# Mutations at the interface between a nanobody and a cystatin domain

The target was a cystatin domain-containing protein from Unidentata.

Target sequence: MMAGGLSTPKPATPEVQAIAEQVKAQLEAKVNQSCPIYEAVSYCLQVVAGTNYFIKVHVGPGEKDFAHLRVFEALPVYGGQVELAGFQLGKTRDEPIAYF

Starting nanobody sequence: EVQLLESGGGEVQPGGSLRLSCAASGFTFRGFVMSWYRQAPGKQREWVSTINILGITHYAESVKGRFTISRDNAKNTLYLQMSSLRAEDTAVYYCAAKDISRKRPPSTVDEAIDYWGQGTLVTVKP

Structure prediction before any mutation:
């Protein structure tokens, strides 16, 4: 089933990079690897009782060195945490972000 | 030193409108998730609305459709446009700020507010 609930992809902004930075250490821990290249490229949104961001992040010099991150930002009233809720590695620059 | 200074409170008739402002200083405003809370006499403080660093807004069900939160990052100012005011909207309204860069453990339903304003009183006359 295709995910139909995501917003149209938008180019990343400094604000989106700031959100991606909040989960960089979490990603590094899960993949057991440092990410010296870590640049948000684009994103989609899903608005819930908080916000799910689906962010394409450039994480290395190769063609398949893009990751799609699912990042949940809780409302401050509910704790305000920013969590890496899921990720997909081995993506390419032009590969569309899909729901996951 | 961080300061959040609310203004714009006052008395209004039912169905009326007010615009609250919160002037922020002492921090990089655009990097903060901003919220409005309110506290009626004898009641617990309750969440009203939040606007995140991308400008995405959320509202408590009791104010949805009547209140609009906004921010002006160039002026370091948070706003709450209140319309169709009702007696139950009478409260002291507080500006609240959360630094997006502060790391917190995955947690609990506890509020995660770094800075609070002093409040501005809104009274909706019967």

All structures and binding outcomes described here were predicted by computation, and none was measured.

## Design 1: Leu54→Phe

Leu54→Phe, in the nanobody's CDR2 (numbered sequentially along the chain), was predicted to be strongly deleterious. In the parent sequence, the best design so far, the leucine lay between the target's helix, at Glu15 and Val16, and its strand residues Tyr43 and Tyr53. With phenylalanine, the nanobody could not be placed reliably. Both side chains are hydrophobic, so the larger, rigid ring was probably a poor fit.

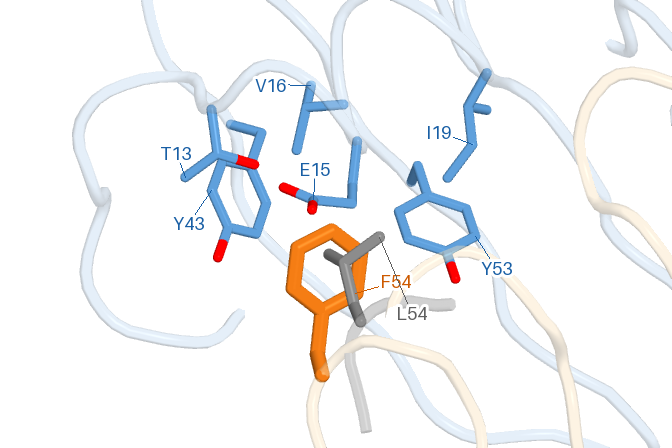
Leu54→Phe near target Glu15, Val16, Tyr43 and Tyr53, with the old side chain gray, the new one orange and target residues blue. Here and below, any dashes link polar atoms that lie close in one sampled model; the text follows the consensus of the predictions, so the two can differ.

## Design 2: Asn52→Met, His58→Gln and Ser101→His

Together, Asn52→Met, His58→Gln and Ser101→His came out far behind in the prediction. Asn52 had hydrogen-bonded to target Tyr53 and Glu73, and His58 to the target backbone at Val48 and Gly50, whereas Ser101 only grazed target Gln22. No convincing complex emerged. Disruption of the CDR2 hydrogen bonds seemed the likeliest cause, although this design could not separate the mutations.

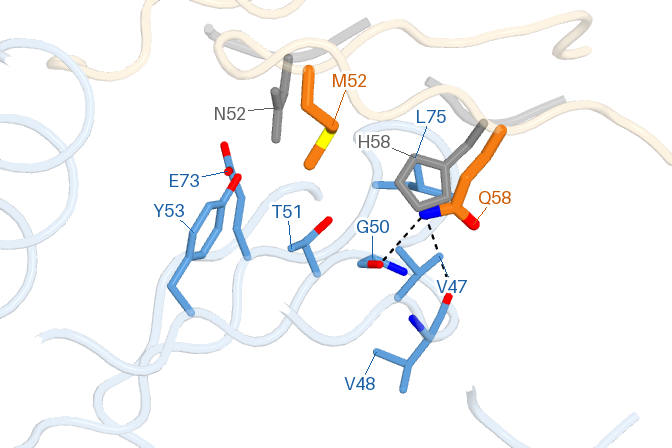
Asn52→Met and His58→Gln with target Val48, Gly50, Tyr53 and Glu73.

## Design 3: Ile56→Met

With Ile56→Met, the modelled interface deteriorated sharply. The CDR2 isoleucine had rested against Leu45 on a target strand, and the variant had no dependable binding orientation. Methionine is also nonpolar, but it is longer, unbranched and more flexible, which suggested that shape mattered here as well as hydrophobicity.

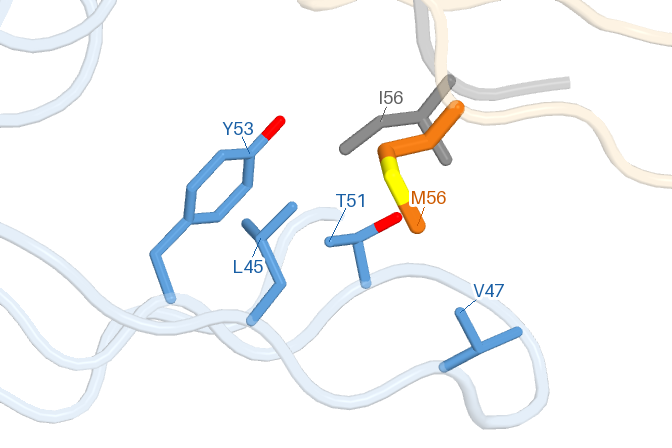
Ile56→Met beside target Leu45, Val47, Thr51 and Tyr53.

## Design 4: His58→Ile

The predicted effect of His58→Ile was strongly negative. Histidine had lain against target Val47, Gly50 and Leu75 while hydrogen-bonding to the backbone of the target loop at Val48 and Gly50. An isoleucine side chain offers nonpolar surface but cannot form such bonds, which may be why no well-defined complex remained.

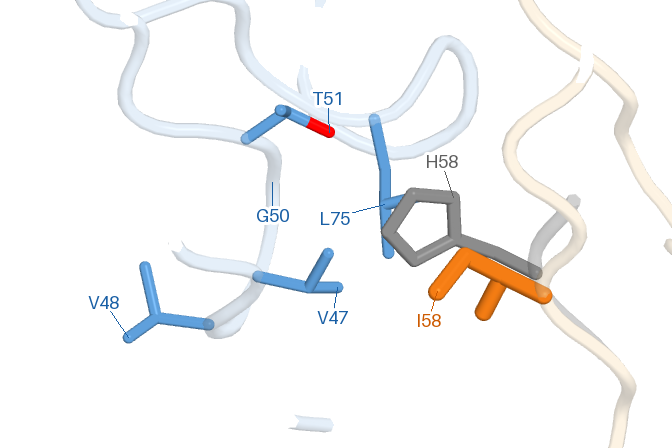
His58→Ile among target Val47, Val48, Gly50 and Leu75.

## Design 5: Ile56→Tyr

Ile56→Tyr fell far behind the parent sequence in the prediction. A bulky aromatic ring replaced the side chain that had met target Leu45, and the nanobody's placement became uncertain. Taken with the methionine result, this pointed to limited room for a long side chain against the target's strands.

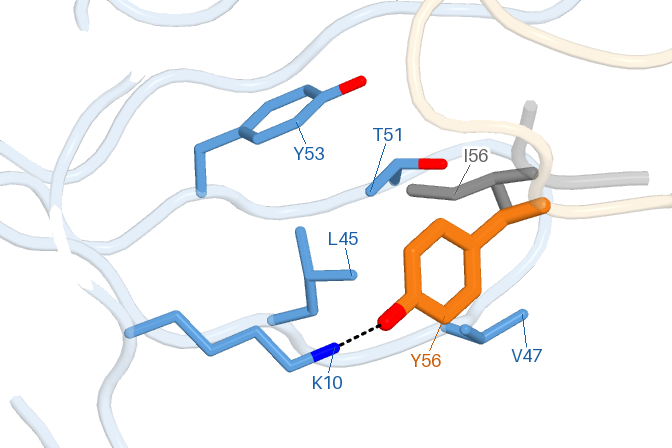
Ile56→Tyr with target Lys10, Leu45, Val47 and Tyr53.

## Design 6: Asn52→Pro, Arg102→His and Asp110→Gly

The combination of Asn52→Pro, Arg102→His and Asp110→Gly was predicted to be highly deleterious. In CDR3, Arg102 had made no lasting contact, and Asp110 had bonded backbone to backbone with target Gly79, which glycine could in principle still do. Proline cannot reproduce the hydrogen bonds from Asn52 to target Tyr53 and Glu73, and might distort CDR2. That made it the main suspect, though there was no trustworthy complex to inspect.

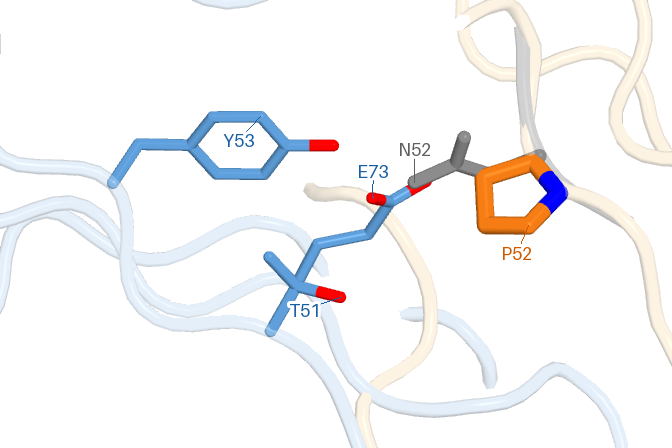
Asn52→Pro, laid onto the parent's pose, near target Thr51, Tyr53 and Glu73.

## Design 7: Asn52→Asp, His58→Tyr and Ile100→Pro

When Asn52→Asp, His58→Tyr and Ile100→Pro were combined, the modelled interface deteriorated severely. No reliable arrangement was found, and each mutation could have contributed. Aspartate would put a negative charge beside target Glu73, tyrosine might not preserve histidine's bonds to target Val48 and Gly50, and proline could disturb the backbone hydrogen bond from Ile100 to target Gln22.

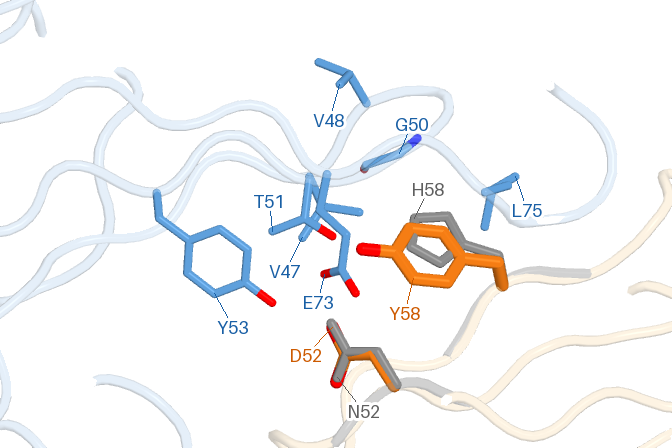
Asn52→Asp and His58→Tyr, superimposed on the parent's pose, with target Val48, Gly50, Tyr53 and Glu73.

## Design 8: Ile53→Ala, Ser101→Ala and Ile113→Val

Ile53→Ala, Ser101→Ala and Ile113→Val had a large negative predicted effect. Ile53 had covered Glu15 and Ile19 on the target helix, while Ser101 and Ile113 only brushed target Gln22 and Pro76, respectively. With these side chains trimmed, the nanobody had no clear placement. Lost packing against the helix was the simplest explanation, but it was not tested alone.

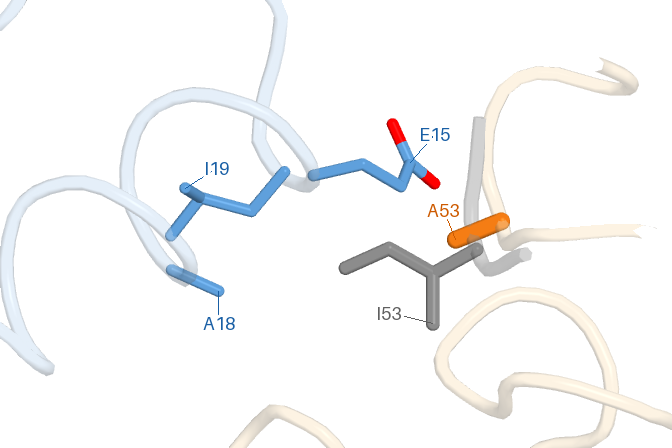
Ile53→Ala facing target Glu15, Ala18 and Ile19.

## Design 9: Ile56→Val, Lys103→Pro and Ala112→Gly

As a set, Ile56→Val, Lys103→Pro and Ala112→Gly were predicted to be neutral, so the starting nanobody remained the parent sequence. Where isoleucine had leaned on target Leu45, valine made only light contact with target Leu45, Val47 and Thr51. Position 103 had no persistent contact before or after. Gly112 gave up alanine's backbone hydrogen bond to target Pro76 and its contact with target Gly79, suggesting that these were dispensable in this combination.

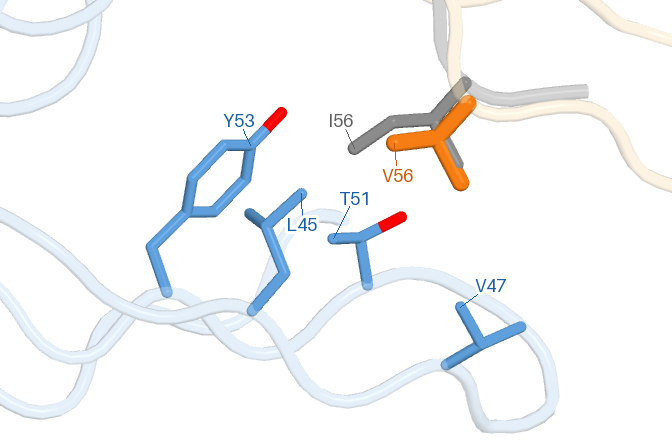
Ile56→Val alongside target Leu45, Val47, Thr51 and Tyr53.

## Design 10: Gly31→Leu

Gly31→Leu came out ahead in the prediction and became part of the parent sequence. The CDR1 glycine had no consistent contact, whereas leucine just reached Ala18 on the target helix. Elsewhere, the backbone hydrogen bond from nanobody Ile100 to target Gln22 disappeared. Extra nonpolar surface or a less flexible loop may have helped, but so light a contact did not explain the gain on its own.

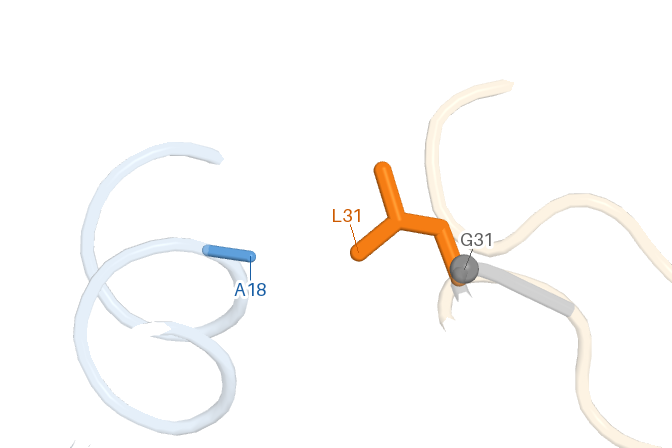
Gly31→Leu next to target Ala18.

## Design 11: Val33→Ser

For Val33→Ser, the predicted effect was strongly negative. This CDR1 valine had sat against Pro76 in a target loop, and the serine variant gave no credible complex. A proline ring presents a nonpolar face, which valine's methyl groups probably matched much better than a small polar side chain could.

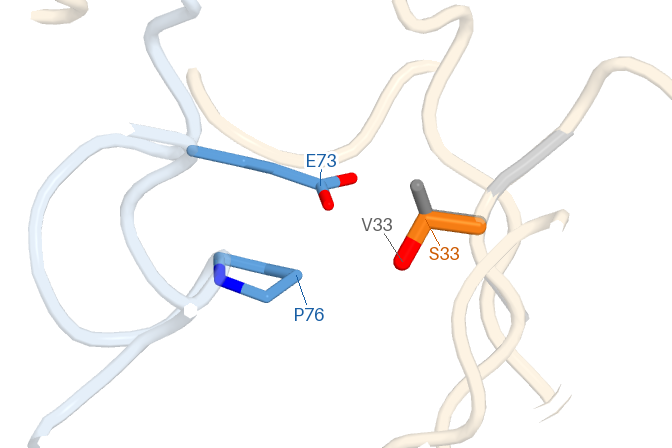
Val33→Ser near target Glu73 and Pro76.

## Design 12: Ile100→Glu, Lys103→Asn and Asp110→Tyr

The design carrying Ile100→Glu, Lys103→Asn and Asp110→Tyr came out behind in the prediction. In the parent, Ile100 lay against target Ile19. Glutamate instead made a backbone hydrogen bond to target Gln22 and brought its negative charge close to target Glu73. Positions 103 and 110 stayed marginal to the interface.

Elsewhere, nanobody Lys98 gained a hydrogen bond to the backbone of target Gly80, and nanobody Thr50 lost contact with target Pro76. Charge repulsion and lost packing plausibly outweighed the new bonds, although no mutation was isolated.

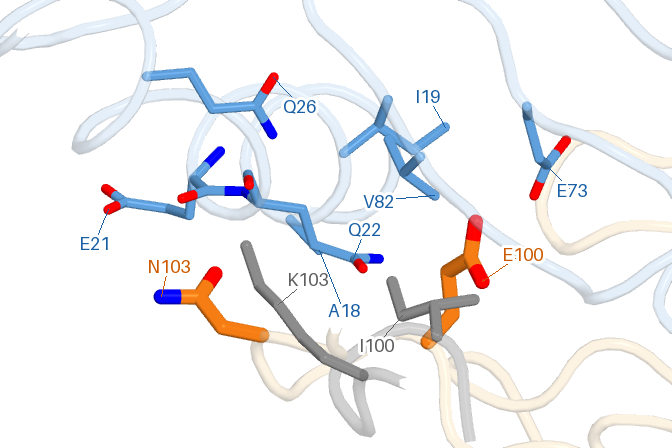
Ile100→Glu and Lys103→Asn with target Ile19, Gln22 and Glu73.

## Design 13: Ser101→Arg

With Ser101→Arg, the modelled interface improved, and the mutation was carried forward alongside Leu31. Serine had only skimmed target Gln22, whereas the longer arginine settled against it. Nanobody Tyr37 and Ile100 also gained contacts with target Val77 and Glu73, respectively, and nanobody Lys98 hydrogen-bonded to the backbone of target Gly80. Arginine formed no salt bridge, so its reach toward the helix may have mattered more than its charge.

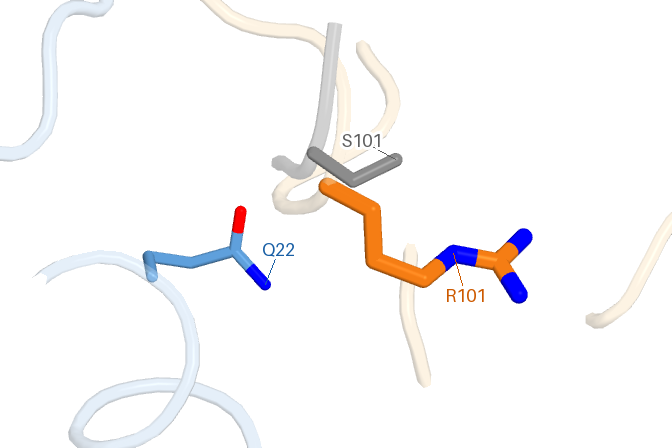
Ser101→Arg beside target Gln22.

## Design 14: Ile53→Lys

Ile53→Lys was predicted to be severely deleterious. Isoleucine had contacted target Glu15 and Ile19, and although lysine might have paired with the glutamate, no dependable complex resulted. As with the alanine-containing design, the outcome suggested that this stretch of helix needed nonpolar bulk from the nanobody.

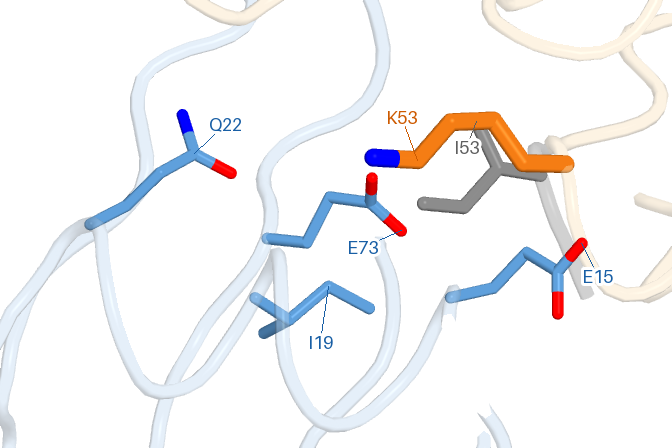
Ile53→Lys among target Glu15, Ile19, Gln22 and Glu73.

## Design 15: Asn52→Met

On its own, Asn52→Met had a negative predicted effect. Methionine lay against target Glu73 and Leu75, replacing asparagine's hydrogen bonds to target Tyr53 and Glu73. Neighbouring contacts shifted too: nanobody Leu31 met target Glu15, while nanobody Leu54 left that residue and picked up target Ile19. Nanobody Tyr37 and His58 lost their respective contacts with target Val77 and Val47. The added packing apparently could not compensate for taking a partner away from the target's polar groups.

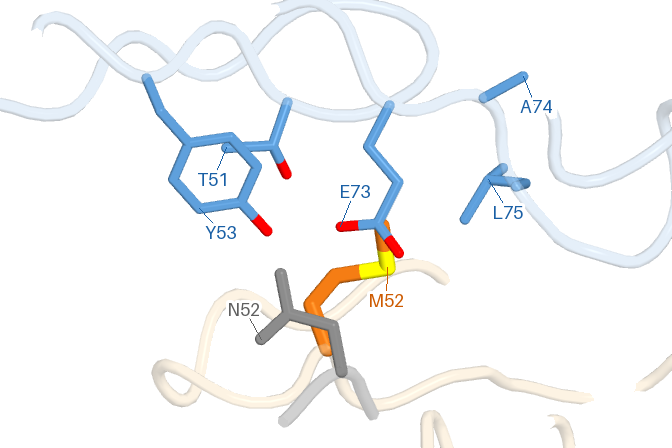
Asn52→Met with target Thr51, Tyr53, Glu73 and Leu75.

## Design 16: Ile56→Val, Arg104→Tyr and Ala112→Gly

Ile56→Val, Arg104→Tyr and Ala112→Gly were jointly predicted to be beneficial, and all entered the parent sequence. Position 56 switched from target Leu45 to Val47. Arg104 had bonded to the backbone of target Gly79 and touched target Gln81, but tyrosine kept no regular contact. Gly112 lost alanine's backbone bond to target Pro76 and only grazed that loop.

Nanobody Leu54 and Ile113 gained contacts with target Ile19 and Pro76, respectively, while nanobody Tyr37, Lys98 and Ile100 lost theirs with target Val77, Pro76 and Ile19. These exchanges did not readily explain the gain. The same valine and glycine had appeared in neutral design 9, but with a different parent and a different accompanying mutation, so the tyrosine could not be credited alone.

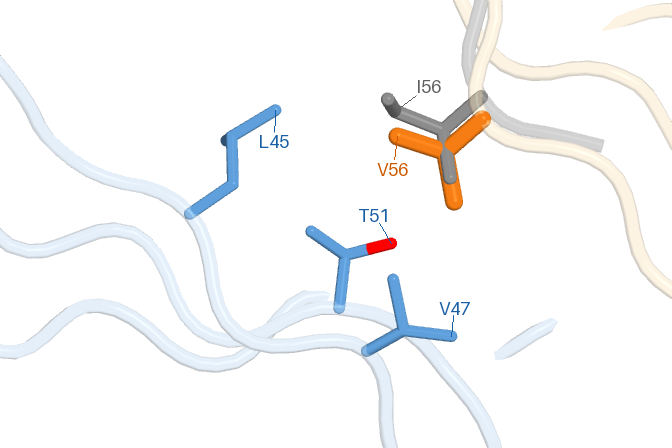
Ile56→Val near target Leu45, Val47 and Thr51.

## Design 17: Leu54→Asn

After Leu54→Asn, the modelled interface deteriorated drastically. Leucine had nestled among target Val16, Ile19, Tyr43 and Tyr53, and without it the nanobody's position was unresolved. Asparagine is roughly similar in size, but its amide is costly to bury among hydrophobic groups. Together with the phenylalanine result, this implied a site selective for both shape and nonpolar character.

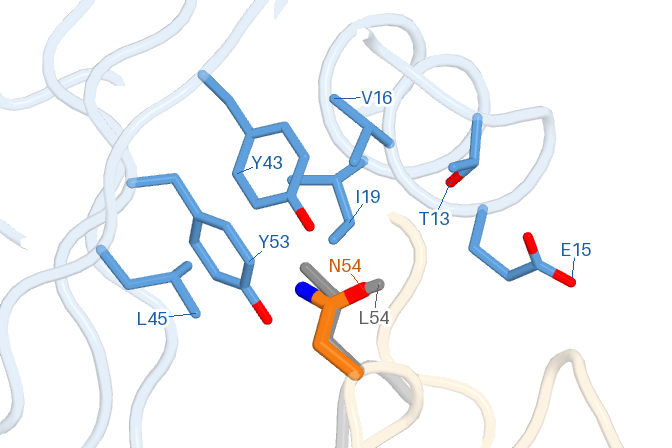
Leu54→Asn, laid onto the parent's pose, among target Val16, Ile19, Tyr43 and Tyr53.

## Design 18: Val33→His

The prediction put Val33→His far behind the parent sequence. Valine's contact with target Pro76 gave way to a model with no reliable binding orientation. Histidine is larger than valine and serine smaller, but both are more polar, so a compact hydrophobic side chain seemed the best match for that proline.

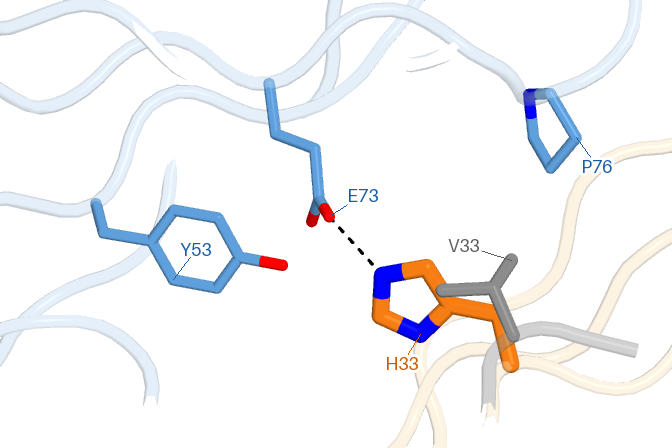
Val33→His with target Tyr53, Glu73 and Pro76.

## Design 19: Glu111→Asp

Glu111→Asp was predicted to be neutral, and the parent sequence was retained. Glutamate had rested against target Val77, whereas the shorter aspartate kept the charge and made only a glancing contact with target Pro76. The glutamate's packing therefore probably contributed little.

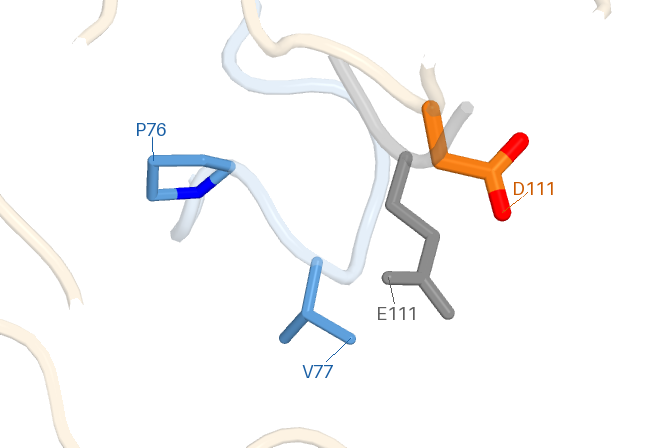
Glu111→Asp beside target Pro76 and Val77.

## The best design and what the predictions favor

Design 16 was the best overall, carrying Gly31→Leu, Ile56→Val, Ser101→Arg, Arg104→Tyr and Ala112→Gly. It came out far ahead of the starting nanobody in the prediction, with moderate confidence in its modelled interface.

Final sequence: EVQLLESGGGEVQPGGSLRLSCAASGFTFRLFVMSWYRQAPGKQREWVSTINILGVTHYAESVKGRFTISRDNAKNTLYLQMSSLRAEDTAVYYCAAKDIRRKYPPSTVDEGIDYWGQGTLVTVKP

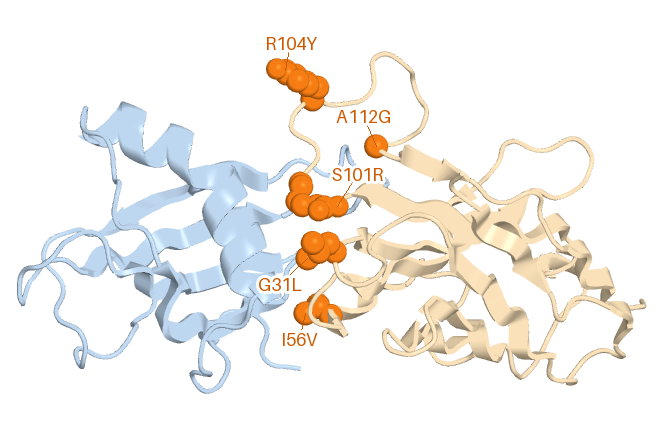
The final complex, with the target pale blue, the nanobody pale orange and side chains that differ from the start as orange spheres.

The predictions favored a binder anchored through CDR2, with closely fitting aliphatic side chains: Ile53 against target Glu15 and Ile19, Leu54 between the target's helix and strand tyrosines, and a β-branched isoleucine or valine at 56 near target Leu45 and Val47. Beside these, they favored hydrogen-bonding residues, with Asn52 engaging target Thr51, Tyr53 and Glu73, and His58 the target backbone at Val48 and Gly50.

At the target's Leu75–Val77 loop, the preference was for a compact nonpolar residue at nanobody position 33. Nanobody Trp47 and Thr50 also lined that loop, and Lys98 bonded to target Gly80, but none of these was mutated. Along the target helix, the longer side chains of nanobody Leu31 and Arg101 were each predicted to be beneficial, while CDR3 positions 103, 104, 111 and 112 accepted change in at least some designs.

The predictions argued against polar replacements at nanobody positions 33, 53 and 54, larger side chains at 54 and 56, and trading the hydrogen bonds at 52 or 58 for hydrophobic contact. More tentatively, they also disfavored a negative charge near target Glu73.